# Editing an antibody against D-alanine--poly(phosphoribitol) ligase subunit 2

The target, D-alanine--poly(phosphoribitol) ligase subunit 2 from Cyanophyceae: MTAEEIKPKIYSVVLSILPNTTEDQIADDSDIFALGLDSVNAMNLIFQLQDEFGVQFDMGEINLDNFRTVANIEELLKSKQSA

The starting antibody Fv, its heavy (HC) and light (LC) chains each numbered sequentially: VH: EVQLQESGPSLVKPSQTLSLTCSVTGDSSGILYVSWIRKFPGNKLEYMGYILYSGGPGYHPSLKSRISITRDTSKNQYYLQLNSVTTEDTATYYCASSGLDVWGAGTTVTVSS VL: DIVLTQSPATLSVTPGDSVSLSCRASQSVDKLLHWYQQKSHESPRLLIKYADQLASGIPSRFSGSGSGTDFTLSINSVETEDFGMYFCQQDKSNLFTFGGGTKLEIK

Modelled complex:
Amino acid sequence: MTAEEIKPKIYSVVLSILPNTTEDQIADDSDIFALGLDSVNAMNLIFQLQDEFGVQFDMGEINLDNFRTVANIEELLKSKQSA
Amino acid sequence: EVQLQESGPSLVKPSQTLSLTCSVTGDSSGILYVSWIRKFPGNKLEYMGYILYSGGPGYHPSLKSRISITRDTSKNQYYLQLNSVTTEDTATYYCASSGLDVWGAGTTVTVSS
Amino acid sequence: DIVLTQSPATLSVTPGDSVSLSCRASQSVDKLLHWYQQKSHESPRLLIKYADQLASGIPSRFSGSGSGTDFTLSINSVETEDFGMYFCQQDKSNLFTFGGGTKLEIK
């Protein structure tokens, strides 16, 4: 999967989990948890990202730092695909 | 901000079950799993296991036959149960949030006759 | 199990000295290696995450480096509040492990 394909897929997953958030309310640096992502939906986001990108996250990667923003998620996914 | 606090007995007899509670207060929206860690006399730290917010636990292999980690999301509480304790289970027990960045104050449990 | 070996076991220094603490992993943990400080009667405090990122609220005299199997925590100009235990921890595997610790004490 190319770097240009990663970000649109991330937005698609995030917007599907946050149904009260529109495309114009979220940017790469928007705090997804401040937009209403709770722990239940955060785990759902993580599982959907693993499915969409065919990756498995290590437990050390499952934390707020890596999943707070689209930019954080993109950086993590890029690191998983190049490893 | 989030706070974690351990509670439970300070003294348990050998062969009994140790039961501890981790109570989470404050902003818990970023908690993705809760971990249990213990520190033995002599400053050795052992990771005991975790429970995902979705409910799946994982355990240290040496404890797998006698440990149970559970949760009640309505009470924002997480539970550690350790069966058949011995004096070697004497330790300070901690719960910690995802990434082990916020720890409870710890509760010291002595296993003694 | 991924074994983390810390050295030295004890490091005696005078305030103002600069020191380095070593953590060596038995297999690669990439950058999933974290450093904690624990003072007497306190819970562990996260200092460095992901080998080299300073945790929130931690003074800049602390720094970390390394990747793979060899990691270093550095304290530039030790202050009196820095004395205590230092642990490394890996979370590359679901079986998180800690190093045996380094005690930083006043000479």

Every structure and binding effect described here is a computed prediction, not a measurement.

## Contacts around target Met43 and Met59

HC Ser54Gly + LC Lys49Glu removes a side chain resting on target Met43 and reverses a charge paired with target Asp65. Which is predicted to bind more tightly, the mutant or the starting design?

Neither; they look about equivalent, so the starting design remains the parent sequence. Neither new residue holds a steady contact, which suggests that the salt bridge and the serine's packing are dispensable.

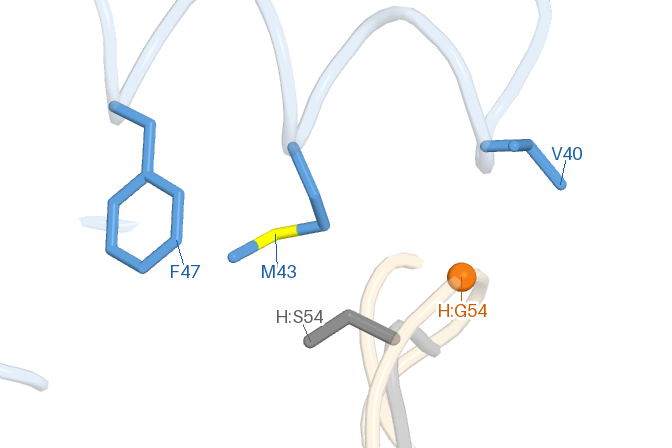
HC Ser54Gly near target Val40, Met43 and Phe47, with the old side chain gray, the new one orange and target residues blue. The close-ups each come from a single predicted structure, whose polar contacts are dashed; some don't hold up in repeat predictions, and the text doesn't count them.

HC Gly30Asn + HC Tyr33Ile replaces a glycine that grazes target Phe33, Ser39 and Leu64, and a tyrosine that lies against target Met59 and Ile62 while hydrogen-bonding to the Met59 backbone. Does predicted binding drop?

Yes, sharply, and the parent sequence stays. The mutant cannot be placed reliably on the target, so its contacts offer no explanation. Losing either the glycine's flexibility or the tyrosine's ring and hydroxyl could be responsible.

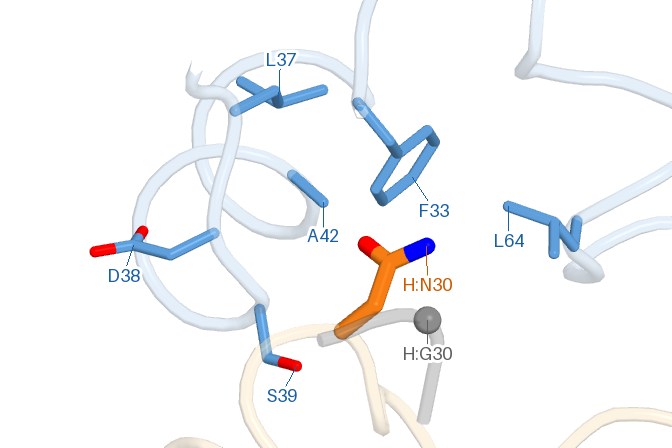
HC Gly30Asn, overlaid on the parent's pose, near target Phe33, Ser39 and Leu64.

HC Leu32His + LC Tyr50His changes a leucine nestled against target Met43, Ile62 and Asn63, and a tyrosine hydrogen-bonded to that same asparagine. Would this mutant outcompete the parent sequence?

No, it is predicted to lose badly and is set aside. No trustworthy bound arrangement emerges. A polar histidine may suit the leucine's largely greasy surroundings poorly, but the edits cannot be separated.

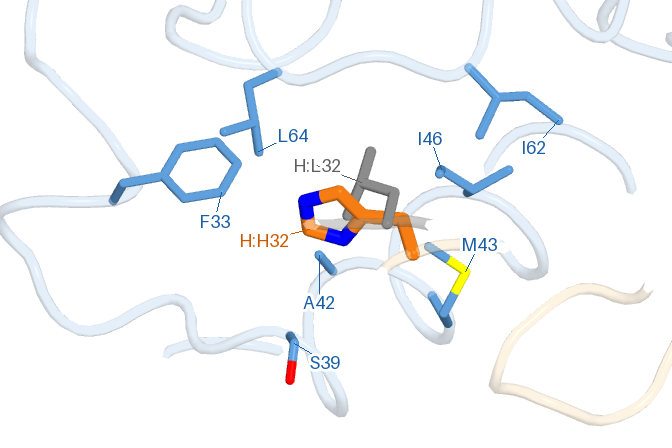
HC Leu32His among target Phe33, Met43, Ile46, Ile62 and Leu64.

## Along the target loop from Asp58 to Asn63

HC Gly99Gln + LC Phe96Met replaces a glycine with no steady contact and a ring that leans on target Met59. How does this alter the modelled interaction?

It is enhanced, and the mutant becomes the parent sequence. HC Gln99 reaches target Asn63, while LC Met96 stays against Met59. LC Leu32 and LC Lys92 gain packing on target Gly60 and Asp58 respectively, although LC Lys49 loses its salt bridge. The glutamine may fill empty space, and the flexible methionine may let the loop settle closer.

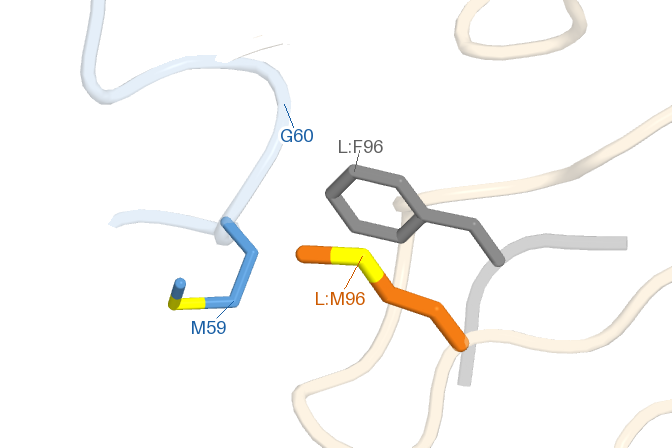
LC Phe96Met beside target Met59 and Gly60.

LC Leu32Pro + LC Asp91Gln alters a leucine covering target Asp58, Gly60 and Glu61, and an aspartate that meets target Met59 and Gly60 through packing and backbone hydrogen bonds. Is the mutant expected to keep, gain or lose binding?

It is likely to lose binding and is dropped. LC Pro32 has no steady contact, and LC Gln91 holds target Gly60 but releases Met59. A looser hold on this loop plausibly explains the loss.

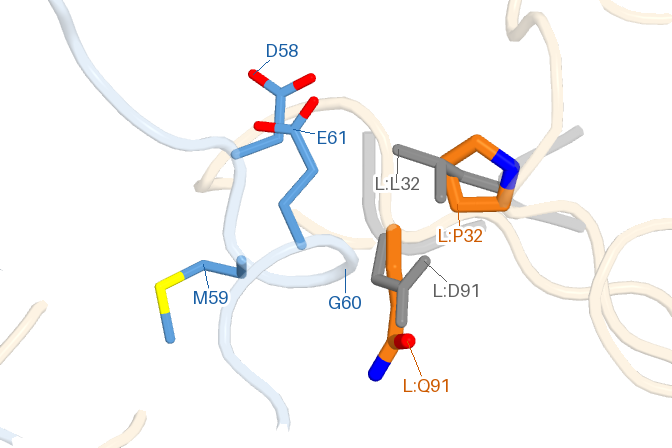
LC Leu32Pro + LC Asp91Gln beside target Asp58, Met59, Gly60 and Glu61.

HC Ser28Arg + LC Leu32Lys puts positive charges in place of a serine brushing target Ser39 and the leucine over target Asp58, Gly60 and Glu61. What is the impact on predicted binding strength?

It decreases, so the parent sequence stands. HC Arg28 makes a backbone hydrogen bond to target Ser39, LC Lys32 forms a salt bridge with Glu61, and LC Lys49 regains its bridge to Asp65. However, the leucine's packing disappears, as does a hydrogen bond from LC Tyr50 to the target Gly60 backbone. Charges must shed water to pair, so the new bridges may not repay those losses.

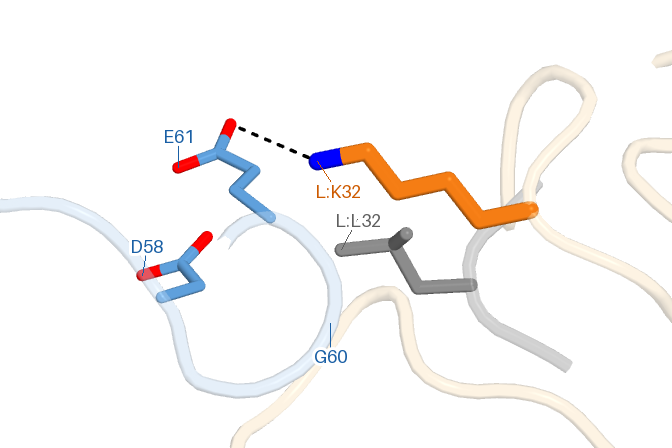
LC Leu32Lys near target Asp58, Gly60 and Glu61.

HC Gln99Ser + LC Asn94Met shortens the glutamine lying against target Asn63 and replaces an asparagine touching target Met59. Which should bind more tightly, the mutant or the parent sequence?

The parent sequence, by a wide predicted margin, and it is retained. The mutant's placement is too uncertain for its contacts to reveal which edit matters.

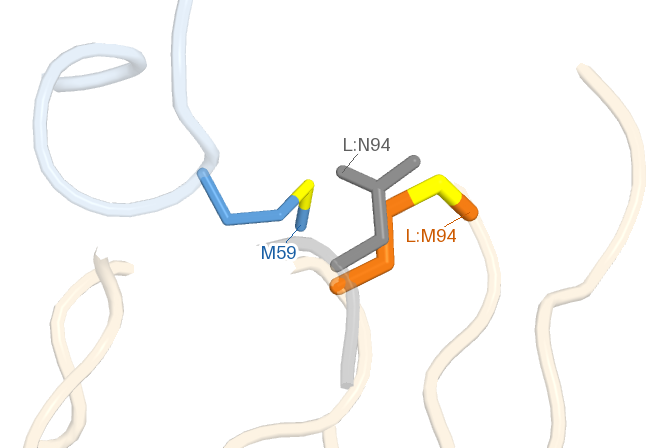
LC Asn94Met beside target Met59.

## HC loops and the target helix from Ser39 to Phe47

HC Ile31Val + HC Leu52Ile trims a residue whose backbone hydrogen-bonds to target Ser39 and reshapes one touching target Met43 and Phe47. Does predicted binding fall?

Yes, it falls, and neither edit is kept. HC Val31 preserves the hydrogen bond, but HC Ile52 retains only the contact with target Met43. Branching closer to the backbone may keep it from reaching Phe47, though the valine could also contribute.

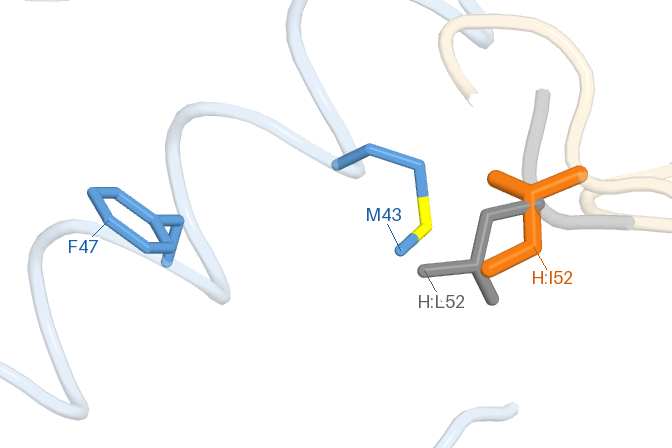
HC Leu52Ile beside target Met43 and Phe47.

HC Leu52Phe + LC Ser93Gly enlarges that leucine on target Met43 and Phe47 and removes a serine side chain that skims target Met59. Would the mutant outcompete the parent sequence?

Yes, the prediction is that it would, and it becomes the new parent. HC Phe52 spans target Met43, Phe47, Met59 and Ile62, while the LC Gly93 backbone hydrogen-bonds to target Asp58 and the Met59 backbone. Both edits may help: the ring covers a hydrophobic patch, and glycine permits backbone angles that serine resists.

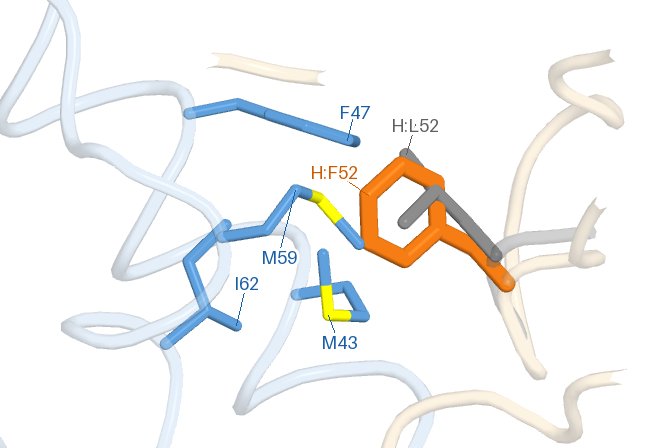
HC Leu52Phe among target Met43, Phe47, Met59 and Ile62.

HC Tyr53Ala removes a ring resting on target Ser39 and Val40. What does this do to the modelled interaction?

It strengthens it, and the edit is carried forward. HC Ala53 still touches target Ser39 but no longer Val40, and HC Ser54 loses its packing on Met43. These contacts do not explain the gain; perhaps the bulky ring hinders a comfortable fit.

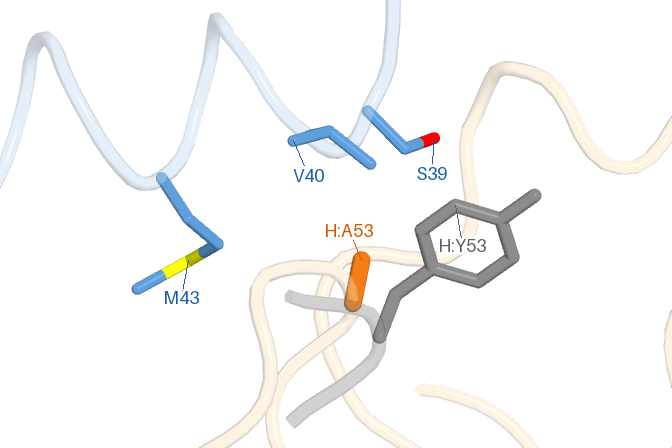
HC Tyr53Ala near target Ser39, Val40 and Met43.

HC Val34Trp enlarges a residue with no steady target contact. Should we expect binding to be kept, gained or lost?

It is likely to be kept at about the same level, and the parent sequence is unchanged. The tryptophan also makes no lasting contact, so its bulk apparently adds nothing to the interface.

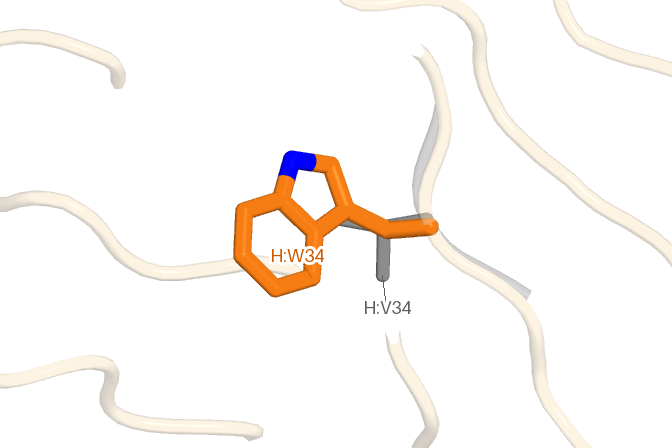
HC Val34Trp, with no target residue close enough to draw.

## Around target Met43 and Ile62

HC Leu32Asn + LC Lys92Arg changes the leucine against target Met43, Ile62, Asn63 and Leu64, and a lysine that lies along target Asp58 in a salt bridge. What happens to predicted binding strength?

It decreases greatly, and both edits are discarded. HC Asn32 hydrogen-bonds to target Ser39 in place of the leucine's packing, and LC Arg92 scarcely reaches Asp58. HC Tyr33 also loses its hydrogen bond to target Met59 and its contact with Ile62. New contacts from HC Gly30 and HC Ile31 seem unable to offset the lost packing and charge pairing.

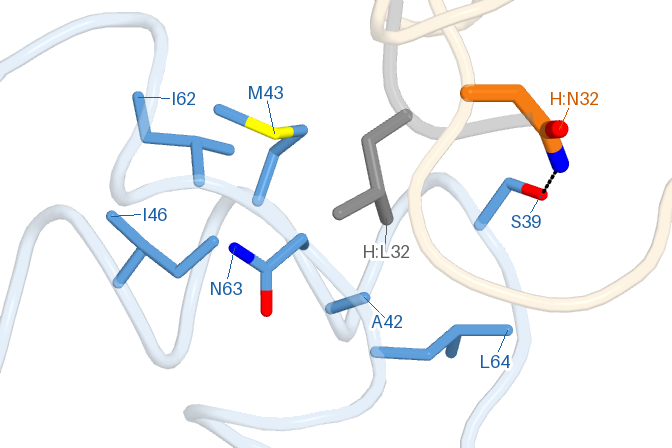
HC Leu32Asn among target Ser39, Met43, Ile62, Asn63 and Leu64.

HC Leu32Met changes only that leucine on target Met43, Ile62, Asn63 and Leu64. Does the mutant or the parent sequence bind more tightly in the prediction?

The parent sequence does, and it stays. HC Met32 adds target Phe33 and Ile46 but gives up Leu64. Greasiness alone therefore seems insufficient: branched leucine may fit more snugly than a longer, floppier chain.

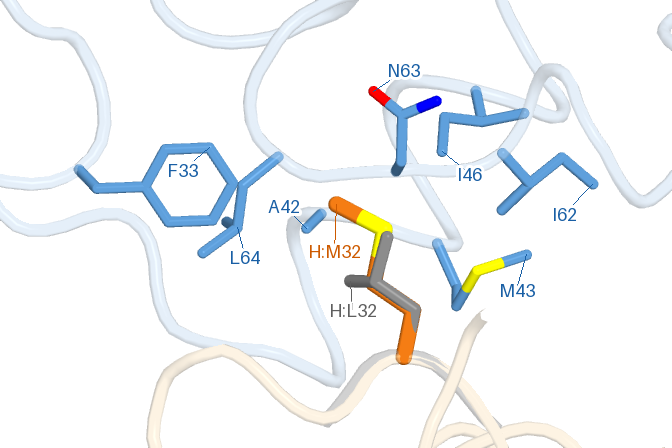
HC Leu32Met among target Phe33, Met43, Ile46, Ile62 and Leu64.

HC Tyr50Phe + HC Phe52Ile strips the hydroxyl from a ring on target Met59 and replaces the ring spanning target Met43, Phe47, Met59 and Ile62. Is binding expected to drop?

Yes, it is, and the mutant is passed over. HC Phe50 still meets target Met59, but HC Ile52 reaches only Met43 and Phe47. Reduced coverage is a likely cause, consistent with the earlier isoleucine mutant, although the hydroxyl may matter too.

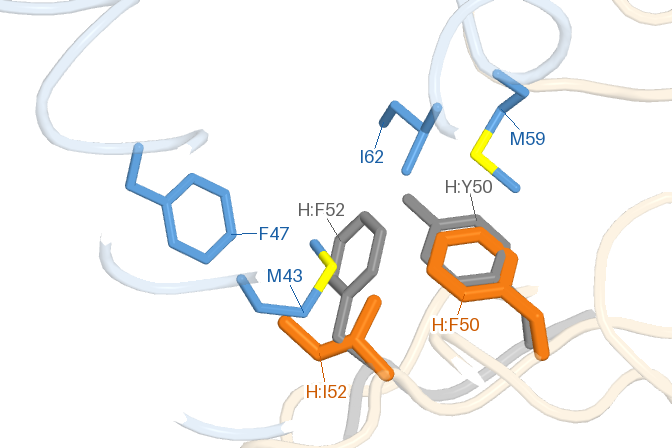
HC Tyr50Phe + HC Phe52Ile near target Met43, Phe47, Met59 and Ile62.

HC Ser54Tyr enlarges a serine now only in glancing contact with target Val40, Met43, Asn44 and Phe47. Would this mutant outcompete the parent sequence?

No, it is predicted to lose and is not kept. HC Tyr54 settles against target Val40 and Asn44, but HC Ala53 comes away from Ser39. The ring may gain its contacts by displacing its own loop.

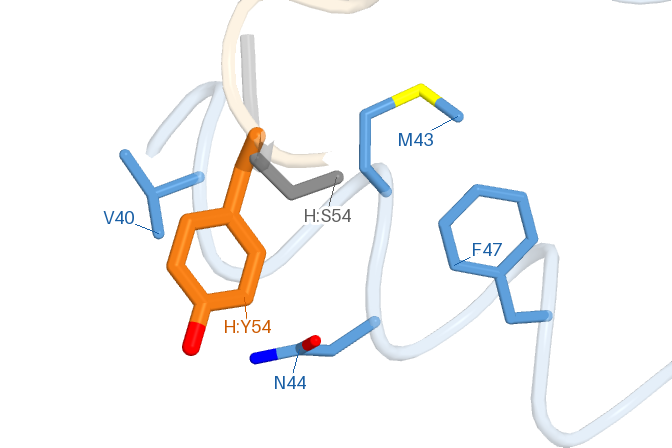
HC Ser54Tyr beside target Val40, Met43, Asn44 and Phe47.

## The whole interface

The best design carries HC Leu52Phe + HC Tyr53Ala + HC Gly99Gln + LC Ser93Gly + LC Phe96Met. It is predicted to bind far better than the start, with a confidently modelled interface.

Its sequence: VH: EVQLQESGPSLVKPSQTLSLTCSVTGDSSGILYVSWIRKFPGNKLEYMGYIFASGGPGYHPSLKSRISITRDTSKNQYYLQLNSVTTEDTATYYCASSQLDVWGAGTTVTVSS VL: DIVLTQSPATLSVTPGDSVSLSCRASQSVDKLLHWYQQKSHESPRLLIKYADQLASGIPSRFSGSGSGTDFTLSINSVETEDFGMYFCQQDKGNLMTFGGGTKLEIK

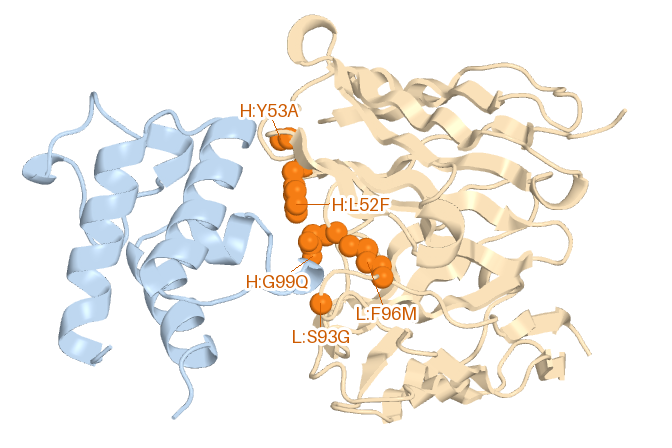
The final complex, with the target pale blue, the binder pale orange and side chains that differ from the start as orange spheres.

The predictions favor well-fitted hydrophobic cover over target Met43, Phe47, Met59 and Ile62, supplied by HC Leu32, the aromatic HC Tyr33, HC Tyr50 and HC Phe52, and the flexible LC Met96. Near target Ser39, they favor backbone hydrogen bonds from the first HC loop and small side chains at HC positions 53 and 54.

Along the target loop, the favored design combines backbone hydrogen bonds from LC Asp91 and LC Gly93 with packing from LC Leu32. The positive LC Lys92 pairs with target Asp58, while LC Tyr50 and HC Gln99 supply hydrogen bonds around target Ile62 and Asn63. Evidence for these positions comes from paired edits, so individual credit is uncertain.

The predictions argue against polar residues or methionine at HC 32, isoleucine at HC 52, tyrosine at HC 53 or 54, and giving up loop packing for extra salt bridges.